# A nanobody against a Bacillus DUF960 protein

The nanobody covered a patch of strands and adjoining loops on a DUF960 domain-containing protein from Bacillus, a surface that mixes hydrophobic side chains with acidic ones. All structures and binding changes here were computed, and none was checked by experiment.

Target sequence: MANELNISGVSPILLQHIKKWRLYRETDRDAIYTIELAAVYHSRTIVVLFKDVSAVTIRDMETLSDLSDGLLHIEMQPQGMYLVEEWEEQTFRFYCRQYEVTEVE

Starting nanobody: EVQLVESGGGLVQPGRSLTLSCAASGSVTSFYYDGWYRQAPGKQRELVAAISRRGTKYADSVKGRFTISRDNAKNSIYLQMNSLRPEDTALYYCARLDKSSILGLYWGQGTQVTVSS

Predicted starting complex, target first:
């Protein structure tokens, strides 16, 4: 009997490799940015949309593109923002107000 | 399928040491991550120490005092806690992510650590 998956502010989540990384605004009238992360896990793709991101750090493009079996960690901070980090290679780090997780085929 | 059982918690005086153990049962598969987390009453669960293939990570509040380790032969994870403080009082959980995990961590049931005079 395996434990259910739990991303309620305590993780990590396995990222076998990153299929897509996008940073964009939904509108050019504000500075509210979204990060879309699509990553592979056991032949499936998870997509996480991180809404209203800030303080975005990416280690470098090669590390992001070459990531293998990375660890995604999402943790609610006392001030009400989520801290989002990749732990294995420290590929990226940022804050967001909300995130949504979906699984695609 | 992995089950994790913590042990070694108890009541200790400030400044003393305690070693927590976490025995994992079930098939041993590819290792990705083991962690120790803690939860004090009324607070959210927080990472204390973690070990992955690339190294270790510690919460700032425990750096230099706590050490995580693994014994692969015994399929066990340990947390050495030195110079314990009252604010270390919490229910301590071990957690594991391995190749059999679906999308997140397996969790143990927790062991209580109380640091008090």
């Amino acid at each position: 009997m395996a434990n259910e998956l739990n991303i309620s502010g305590v993780s990590p989540i396995l990222l076998q490799h990153i299929k897509k990384w996008r940073l964009y605004r939904e509108t050019d009238r504000d500075a509210i940015y979204t990060i879309e992360l699509a990553a592979v896990y056991h032949s499936r793709t998870i997509v996480v949309l991180f809404k209203d991101v800030s303080a975005v750090t990416i280690r470098d493009m090669e590390t992001l593109s070459d990531l293998s079996d990375g660890l995604l960690h999402i943790e609610m901070q006392p001030q009400g923002m989520y801290l989002v980090e990749e732990w294995e290679e420290q590929t990226f780090r940022f804050y967001c107000r909300q995130y949504e997780v979906t699984e695609v085929e | 399928e992995v089950q994790l059982v913590e042990s070694g918690g108890g009541l200790v005086q400030p400044g003393r040491s305690l070693t927590l153990s976490c025995a994992a049962s079930g098939s041993v598969t590819s290792f990705y991550y083991d962690g120790w987390y803690r939860q004090a009453p009324g607070k959210q669960r927080e990472l204390v120490a973690a070990i992955s293939r690339r190294g270790t990570k510690y919460a700032d509040s425990v750096k230099g005092r706590f050490t995580i380790s693994r014994d692969n032969a015994k399929n066990s994870i340990y947390l050495q806690m030195n110079s314990l403080r009252p604010e270390d009082t919490a229910l301590y959980y071990c957690a594991r992510l391995d190749k059999s995990s679906i999308l997140g961590l397996y969790w143990g049931q927790g062991t209580q650590v109380t640091v008090s005079s």

Numbering is sequential along each chain and follows no antibody scheme. Mutations are always the nanobody's, and their contact partners the target's. Each variant was built on and compared with the reference, the best design up to that point.

## Around target P12, L14 and Y41

Y33W+S52W+S101W put a tryptophan in each CDR. Y33 had rested against target P12, L71 and W87, S52 had hydrogen-bonded to E88, and S101 had made a backbone hydrogen bond to Y41. Under these mutations, predicted affinity went down. No reliable pose emerged, so crowding is only a guess.

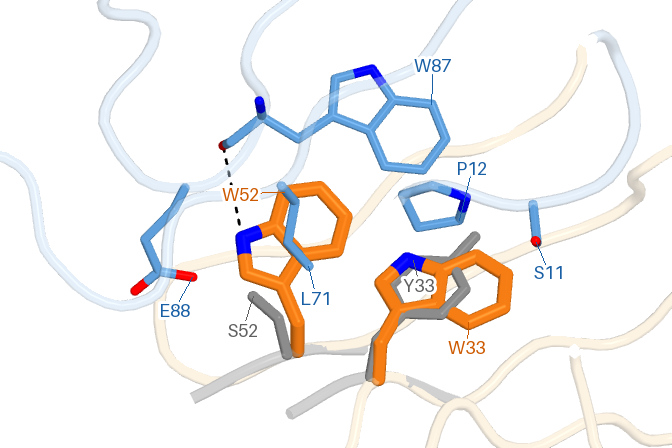
Y33W and S52W near target P12, L71, W87 and E88, with old side chains gray, new ones orange and target residues blue. These views use one predicted model apiece and draw its polar contacts as dashes; the text goes by what most predictions agree on, which may be fewer bonds.

Y33F+L103I+Y106R altered Y33, along with L103, which lay against target L5 and Y41 with a backbone bond to the latter, and Y106, which touched N3. Relative to the reference, computed affinity was similar. In a shifted pose, F33 kept its partners, I103 traded Y41 for I13, and R106 made no lasting contact, suggesting some latitude in CDR3.

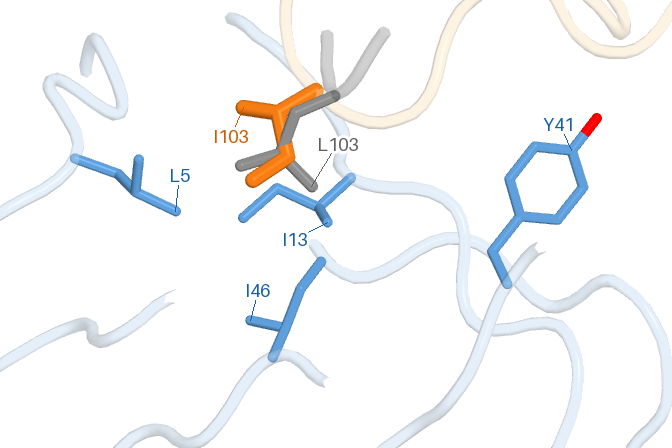
L103I among target L5, I13, Y41 and I46.

In Y32W+K99H+L105S, the old Y32 had covered target L14 and D69, K99 had made a backbone bond to H42, and L105 had met S11 and P12. The prediction showed essentially no change in affinity. W32 held the same contacts, H99 grazed H42, and S105 hydrogen-bonded to S11, perhaps offsetting the lost packing.

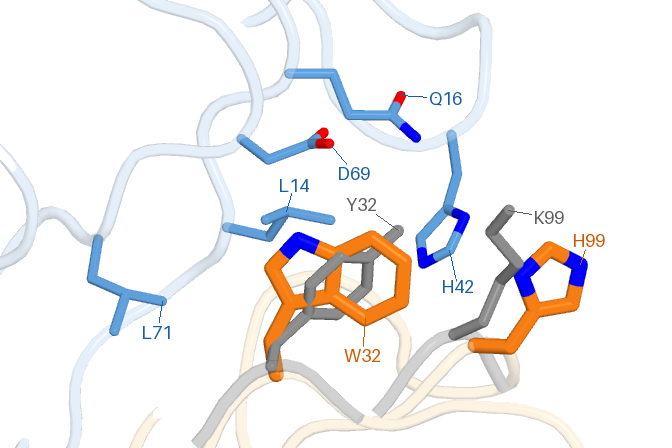
Y32W and K99H beside target L14, H42 and D69.

D98R reversed the charge of a CDR3 residue with no stable target partner. The call on predicted binding was neutral. R98 found no partner either, and gains elsewhere, including a salt bridge from K99 to target D69, apparently added little.

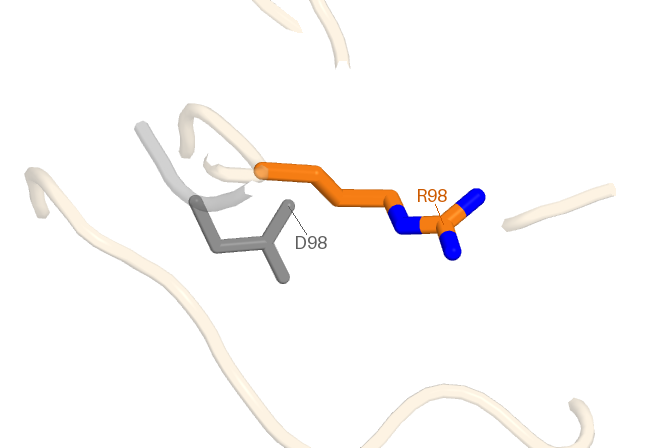
D98R, with no target residue near enough to draw.

K99S+S101L+L105W changed the CDR3 residues that met target H42, Y41 and the S11–P12 pair, respectively. The takeaway was that modelled binding deteriorated sharply. Without a trustworthy pose no single mutation could be blamed, and the starting design remained the reference.

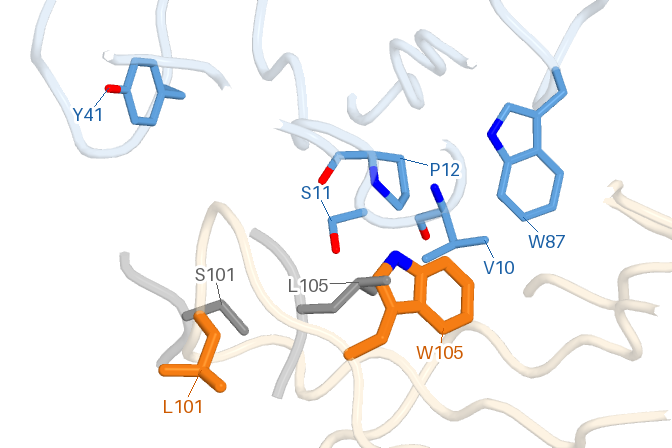
L105W and S101L near target S11, P12 and Y41.

## The W87 loop and the Y41 strand

G55S added a small side chain at a CDR2 position that had no consistent target contact. With this mutation, predicted affinity went up, and the variant became the reference. S55 only brushed target W87 and E88, while L105 lost P12. Those contacts hardly explain the gain, though replacing glycine may have steadied the loop.

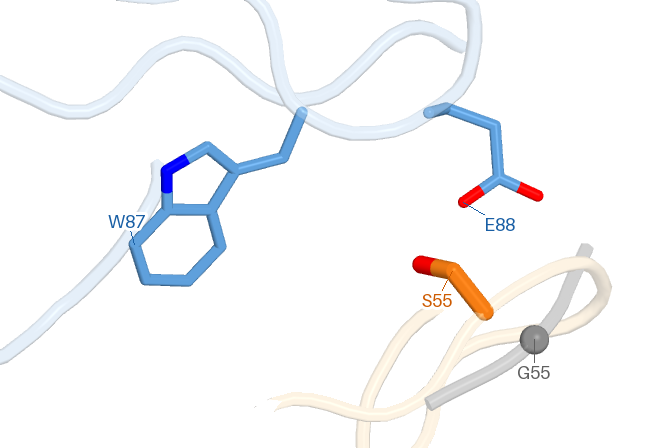
G55S next to target W87 and E88.

L103F put a ring in place of the leucine on target L5 and Y41. Against the new reference, computed affinity was lower. The pose moved, F103 lay on L5 and I13, and Y32 lost target D69. I103 had made the same trade in a neutral variant, so the wider rearrangement seems a likelier cause than leaving Y41.

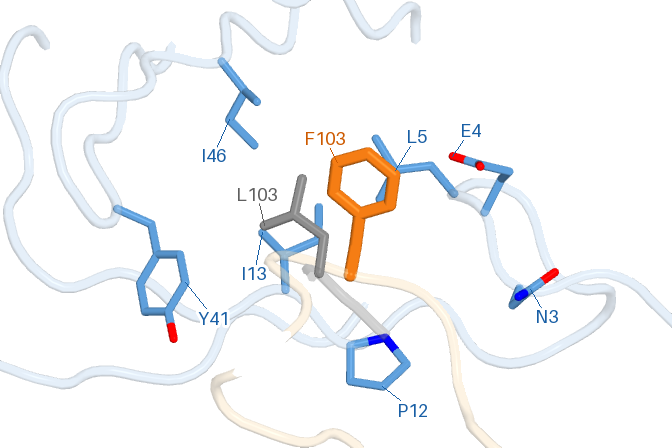
L103F among target L5, I13, Y41 and I46.

Y33W+S52Y+L103F combined that mutation with larger residues where Y33 met target P12, L71 and W87 and where S52 bonded to E88. The prediction was a large loss in affinity, and the nanobody could not be placed with confidence. Both variants that enlarged positions 33 and 52 together had lost ground, hinting at limited room.

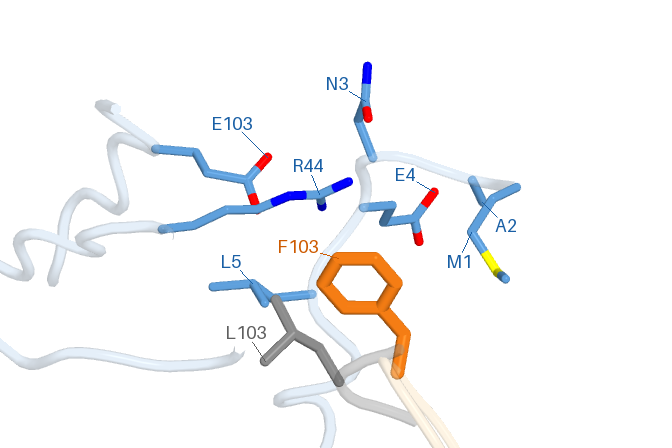
L103F with target N3, E4, L5 and R44.

Y33A+R54G+L103E removed the ring on target P12, L71 and W87, the arginine salt-bridged to E88 and E89, and the leucine on L5 and Y41. The computed verdict was strongly unfavorable. No dependable pose resulted, plausibly because packing and charge pairing were stripped together.

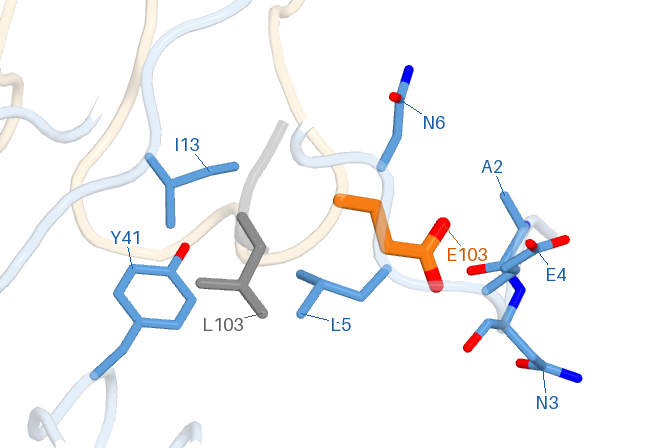
L103E laid onto the earlier design's pose, near target L5, I13 and Y41.

Y33F alone took the hydroxyl off the ring lying on target P12, L71 and W87. Here predicted binding held steady. F33 retained those partners, which suggests the ring did the work.

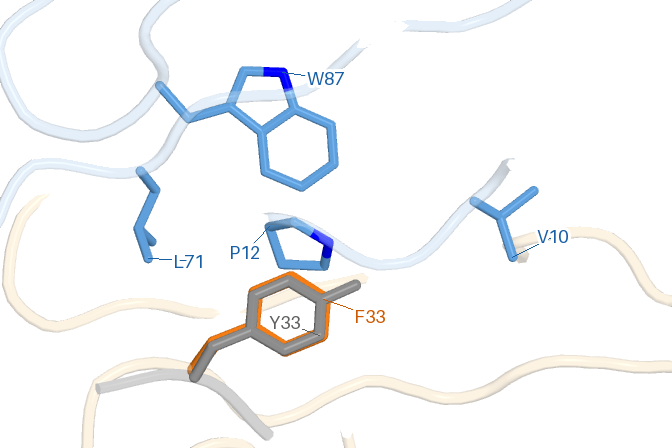
Y33F against target P12, L71 and W87.

Y33N+S55G+L103P replaced that ring with an amide, removed the serine skimming target W87 and E88, and put proline at the L5 and Y41 contact. Under this combination, expected affinity fell steeply. The pose was uncertain, but lost aromatic packing and proline's missing backbone NH could both have contributed.

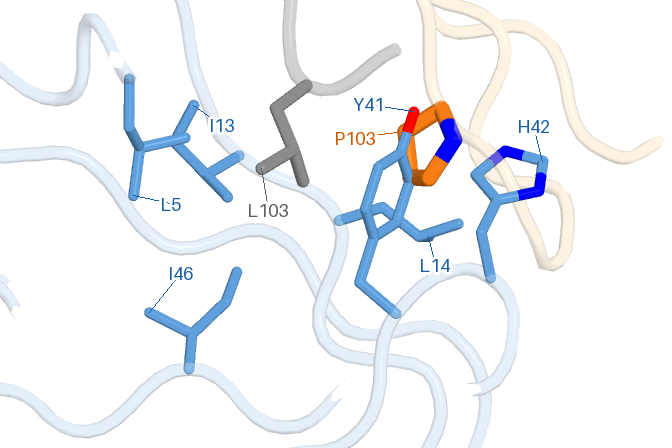
L103P overlaid on the earlier design's pose, near target L5, I13 and Y41.

## From the R44 strand to the acidic loops

K99S+I102P+L103F was again made on the G55S reference. K99 had a backbone bond to target H42, I102 and L103 had backbone bonds to Y41, and L103 also leaned on L5 and Y41. Compared with the reference, predicted affinity was higher, and all three mutations were carried forward.

In the shifted pose, S99 made a backbone bond to target Y41, P102 paired its backbone with that of L14 while resting on Y41 and R44, and F103 reached V10 and I46. Since L103F alone had been unfavorable, its effect probably depended on how its neighbors shaped the loop.

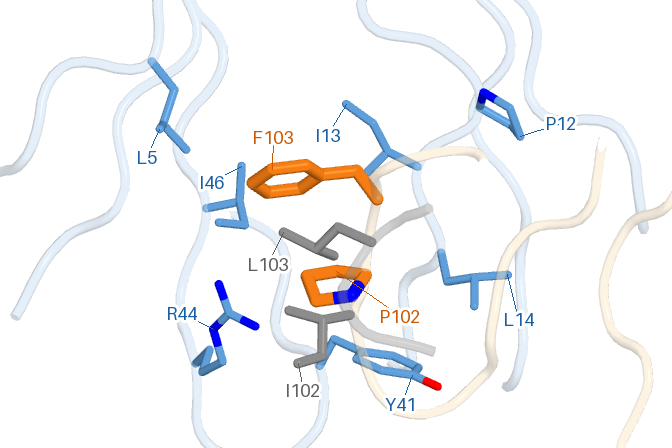
L103F and I102P among target L14, Y41, R44 and I46.

Y33A+R54S+L105E changed the ring on target P12, L71 and W87, the arginine engaging D69, E88 and E89, and the leucine on P12. The direction of modelled binding was steeply downward. The pose shifted, and although S54 hydrogen-bonded to E88, A33 scarcely reached L71 and E105 had no steady partner. Uncovering target P12 and losing the salt bridge were plausible costs.

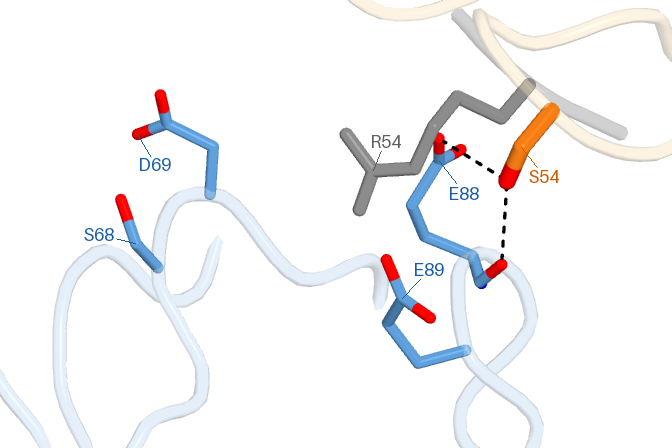
R54S beside target D69, E88 and E89.

Y32F removed the hydroxyl from the CDR1 tyrosine resting on target L14. It registered a large loss in predicted affinity. F32 touched L14 and D69, but the nanobody shifted: A50 left target W87, R53 stopped packing on D69, and R54 lost its bond to that residue's backbone. The local contacts do not explain this, particularly as tryptophan had been tolerated here in an earlier combination.

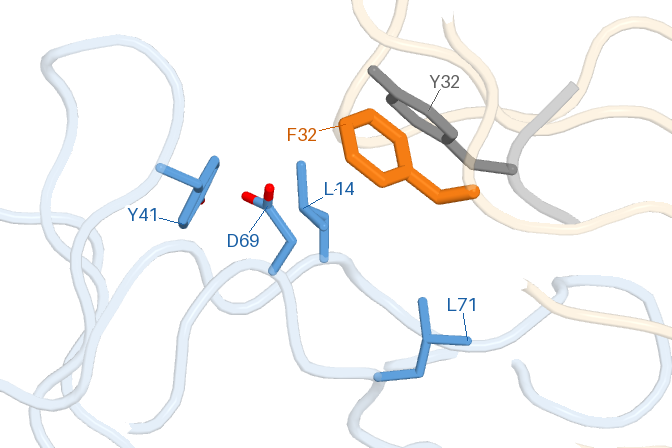
Y32F near target L14, Y41, D69 and L71.

S99M+S101Q+F103E altered the serine with a backbone bond to target Y41, the serine lightly touching L14, Y41 and R44, and the ring on V10 and I46. The call on computed binding was heavily unfavorable. In a displaced pose, M99 grazed H42, while Q101 and E103 made backbone bonds to H42 and Y41, respectively. These presumably could not replace the ring's hydrophobic packing.

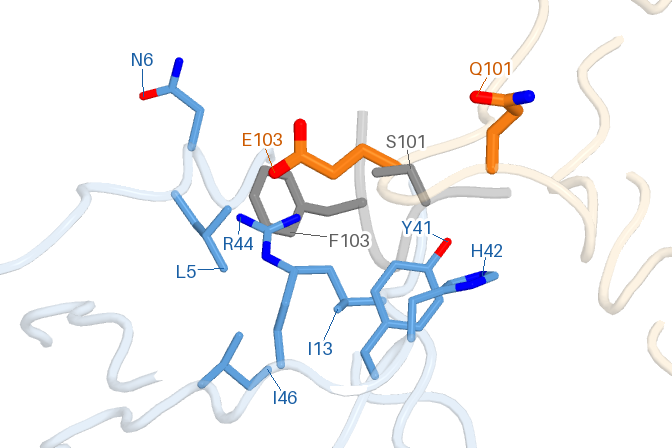
F103E and S101Q near target Y41, H42, R44 and I46.

R54Y+D98R+P102M changed the arginine spanning target D69, E88 and E89, the aspartate just reaching L14, and the proline on Y41 and R44. Predicted binding improved, and this variant became the reference.

Y54 gave up the salt bridge but lay against target D69 and E88, keeping the backbone bond to E88, while R98 remained marginal. M102 preserved the backbone pairing with L14 and nestled among I13, A39, V40, Y41, R44 and I46. A flexible, nonpolar side chain filling that site is an attractive explanation, though no variant isolated it.

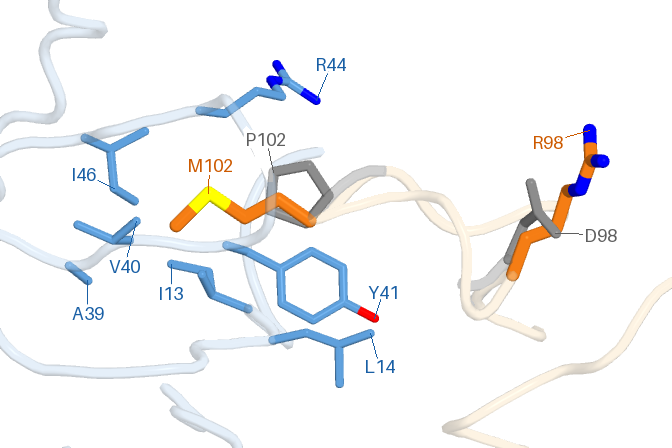
P102M and D98R with target I13, L14, A39, V40, Y41, R44 and I46.

Y54G removed the ring lying on target D69 and E88. Under this mutation, predicted affinity went down. G54 made no stable contact, and neighboring S55 lost the hydrogen bonds it had by then formed to target W87 and E88. Glycine probably loosened CDR2 as well as removing packing.

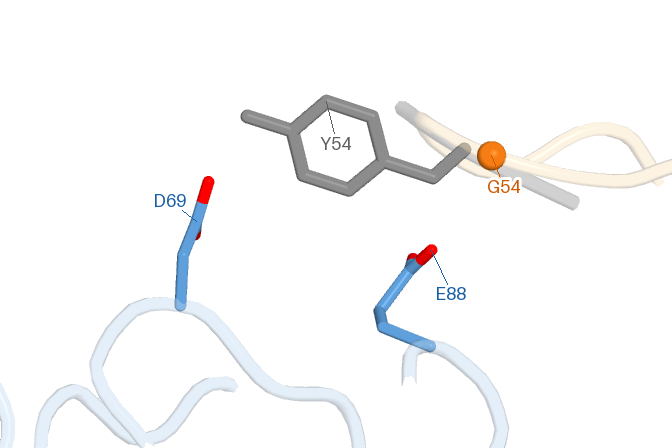
Y54G beside target D69 and E88.

## The whole interface

The best design carried R54Y+G55S+D98R+K99S+I102M+L103F. Its predicted binding was far better than the start's, and its interface was modelled with confidence.

Final sequence: EVQLVESGGGLVQPGRSLTLSCAASGSVTSFYYDGWYRQAPGKQRELVAAISRYSTKYADSVKGRFTISRDNAKNSIYLQMNSLRPEDTALYYCARLRSSSMFGLYWGQGTQVTVSS

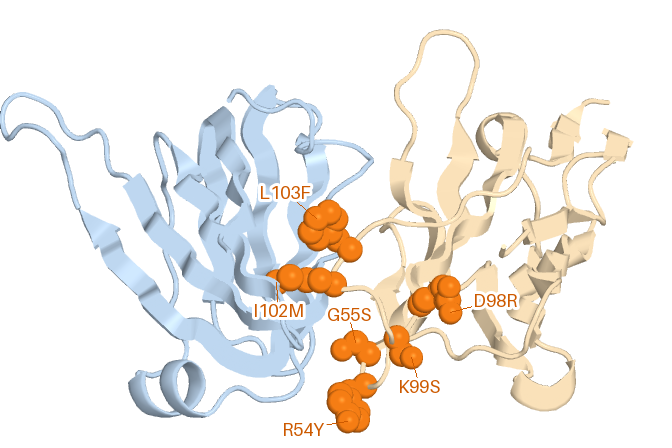
The final complex, with the target pale blue, the nanobody pale orange and side chains that differ from the start as orange spheres.

In CDR1, the predictions favor tyrosine at 32 over target L14, and tyrosine or phenylalanine at 33 against P12, L71 and W87. In CDR2, they favor serines at 52 and 55 that hydrogen-bond to target E88, with a substantial side chain at 54. R53, never varied, paired with target D69. In CDR3, the favored combination has serine at 99, methionine at 102 reaching into the strands around target I13 and I46, and phenylalanine at 103 beside it, with L105 on target P12.

The predictions argue against glycine at 54 or 55, phenylalanine at 32, and phenylalanine at 103 without the accompanying loop changes. On the weaker evidence of combined mutations, they also discourage small residues at 33, extra bulk at 33 and 52 together, and glutamate at 103 or 105, where the target offers mostly nonpolar contacts.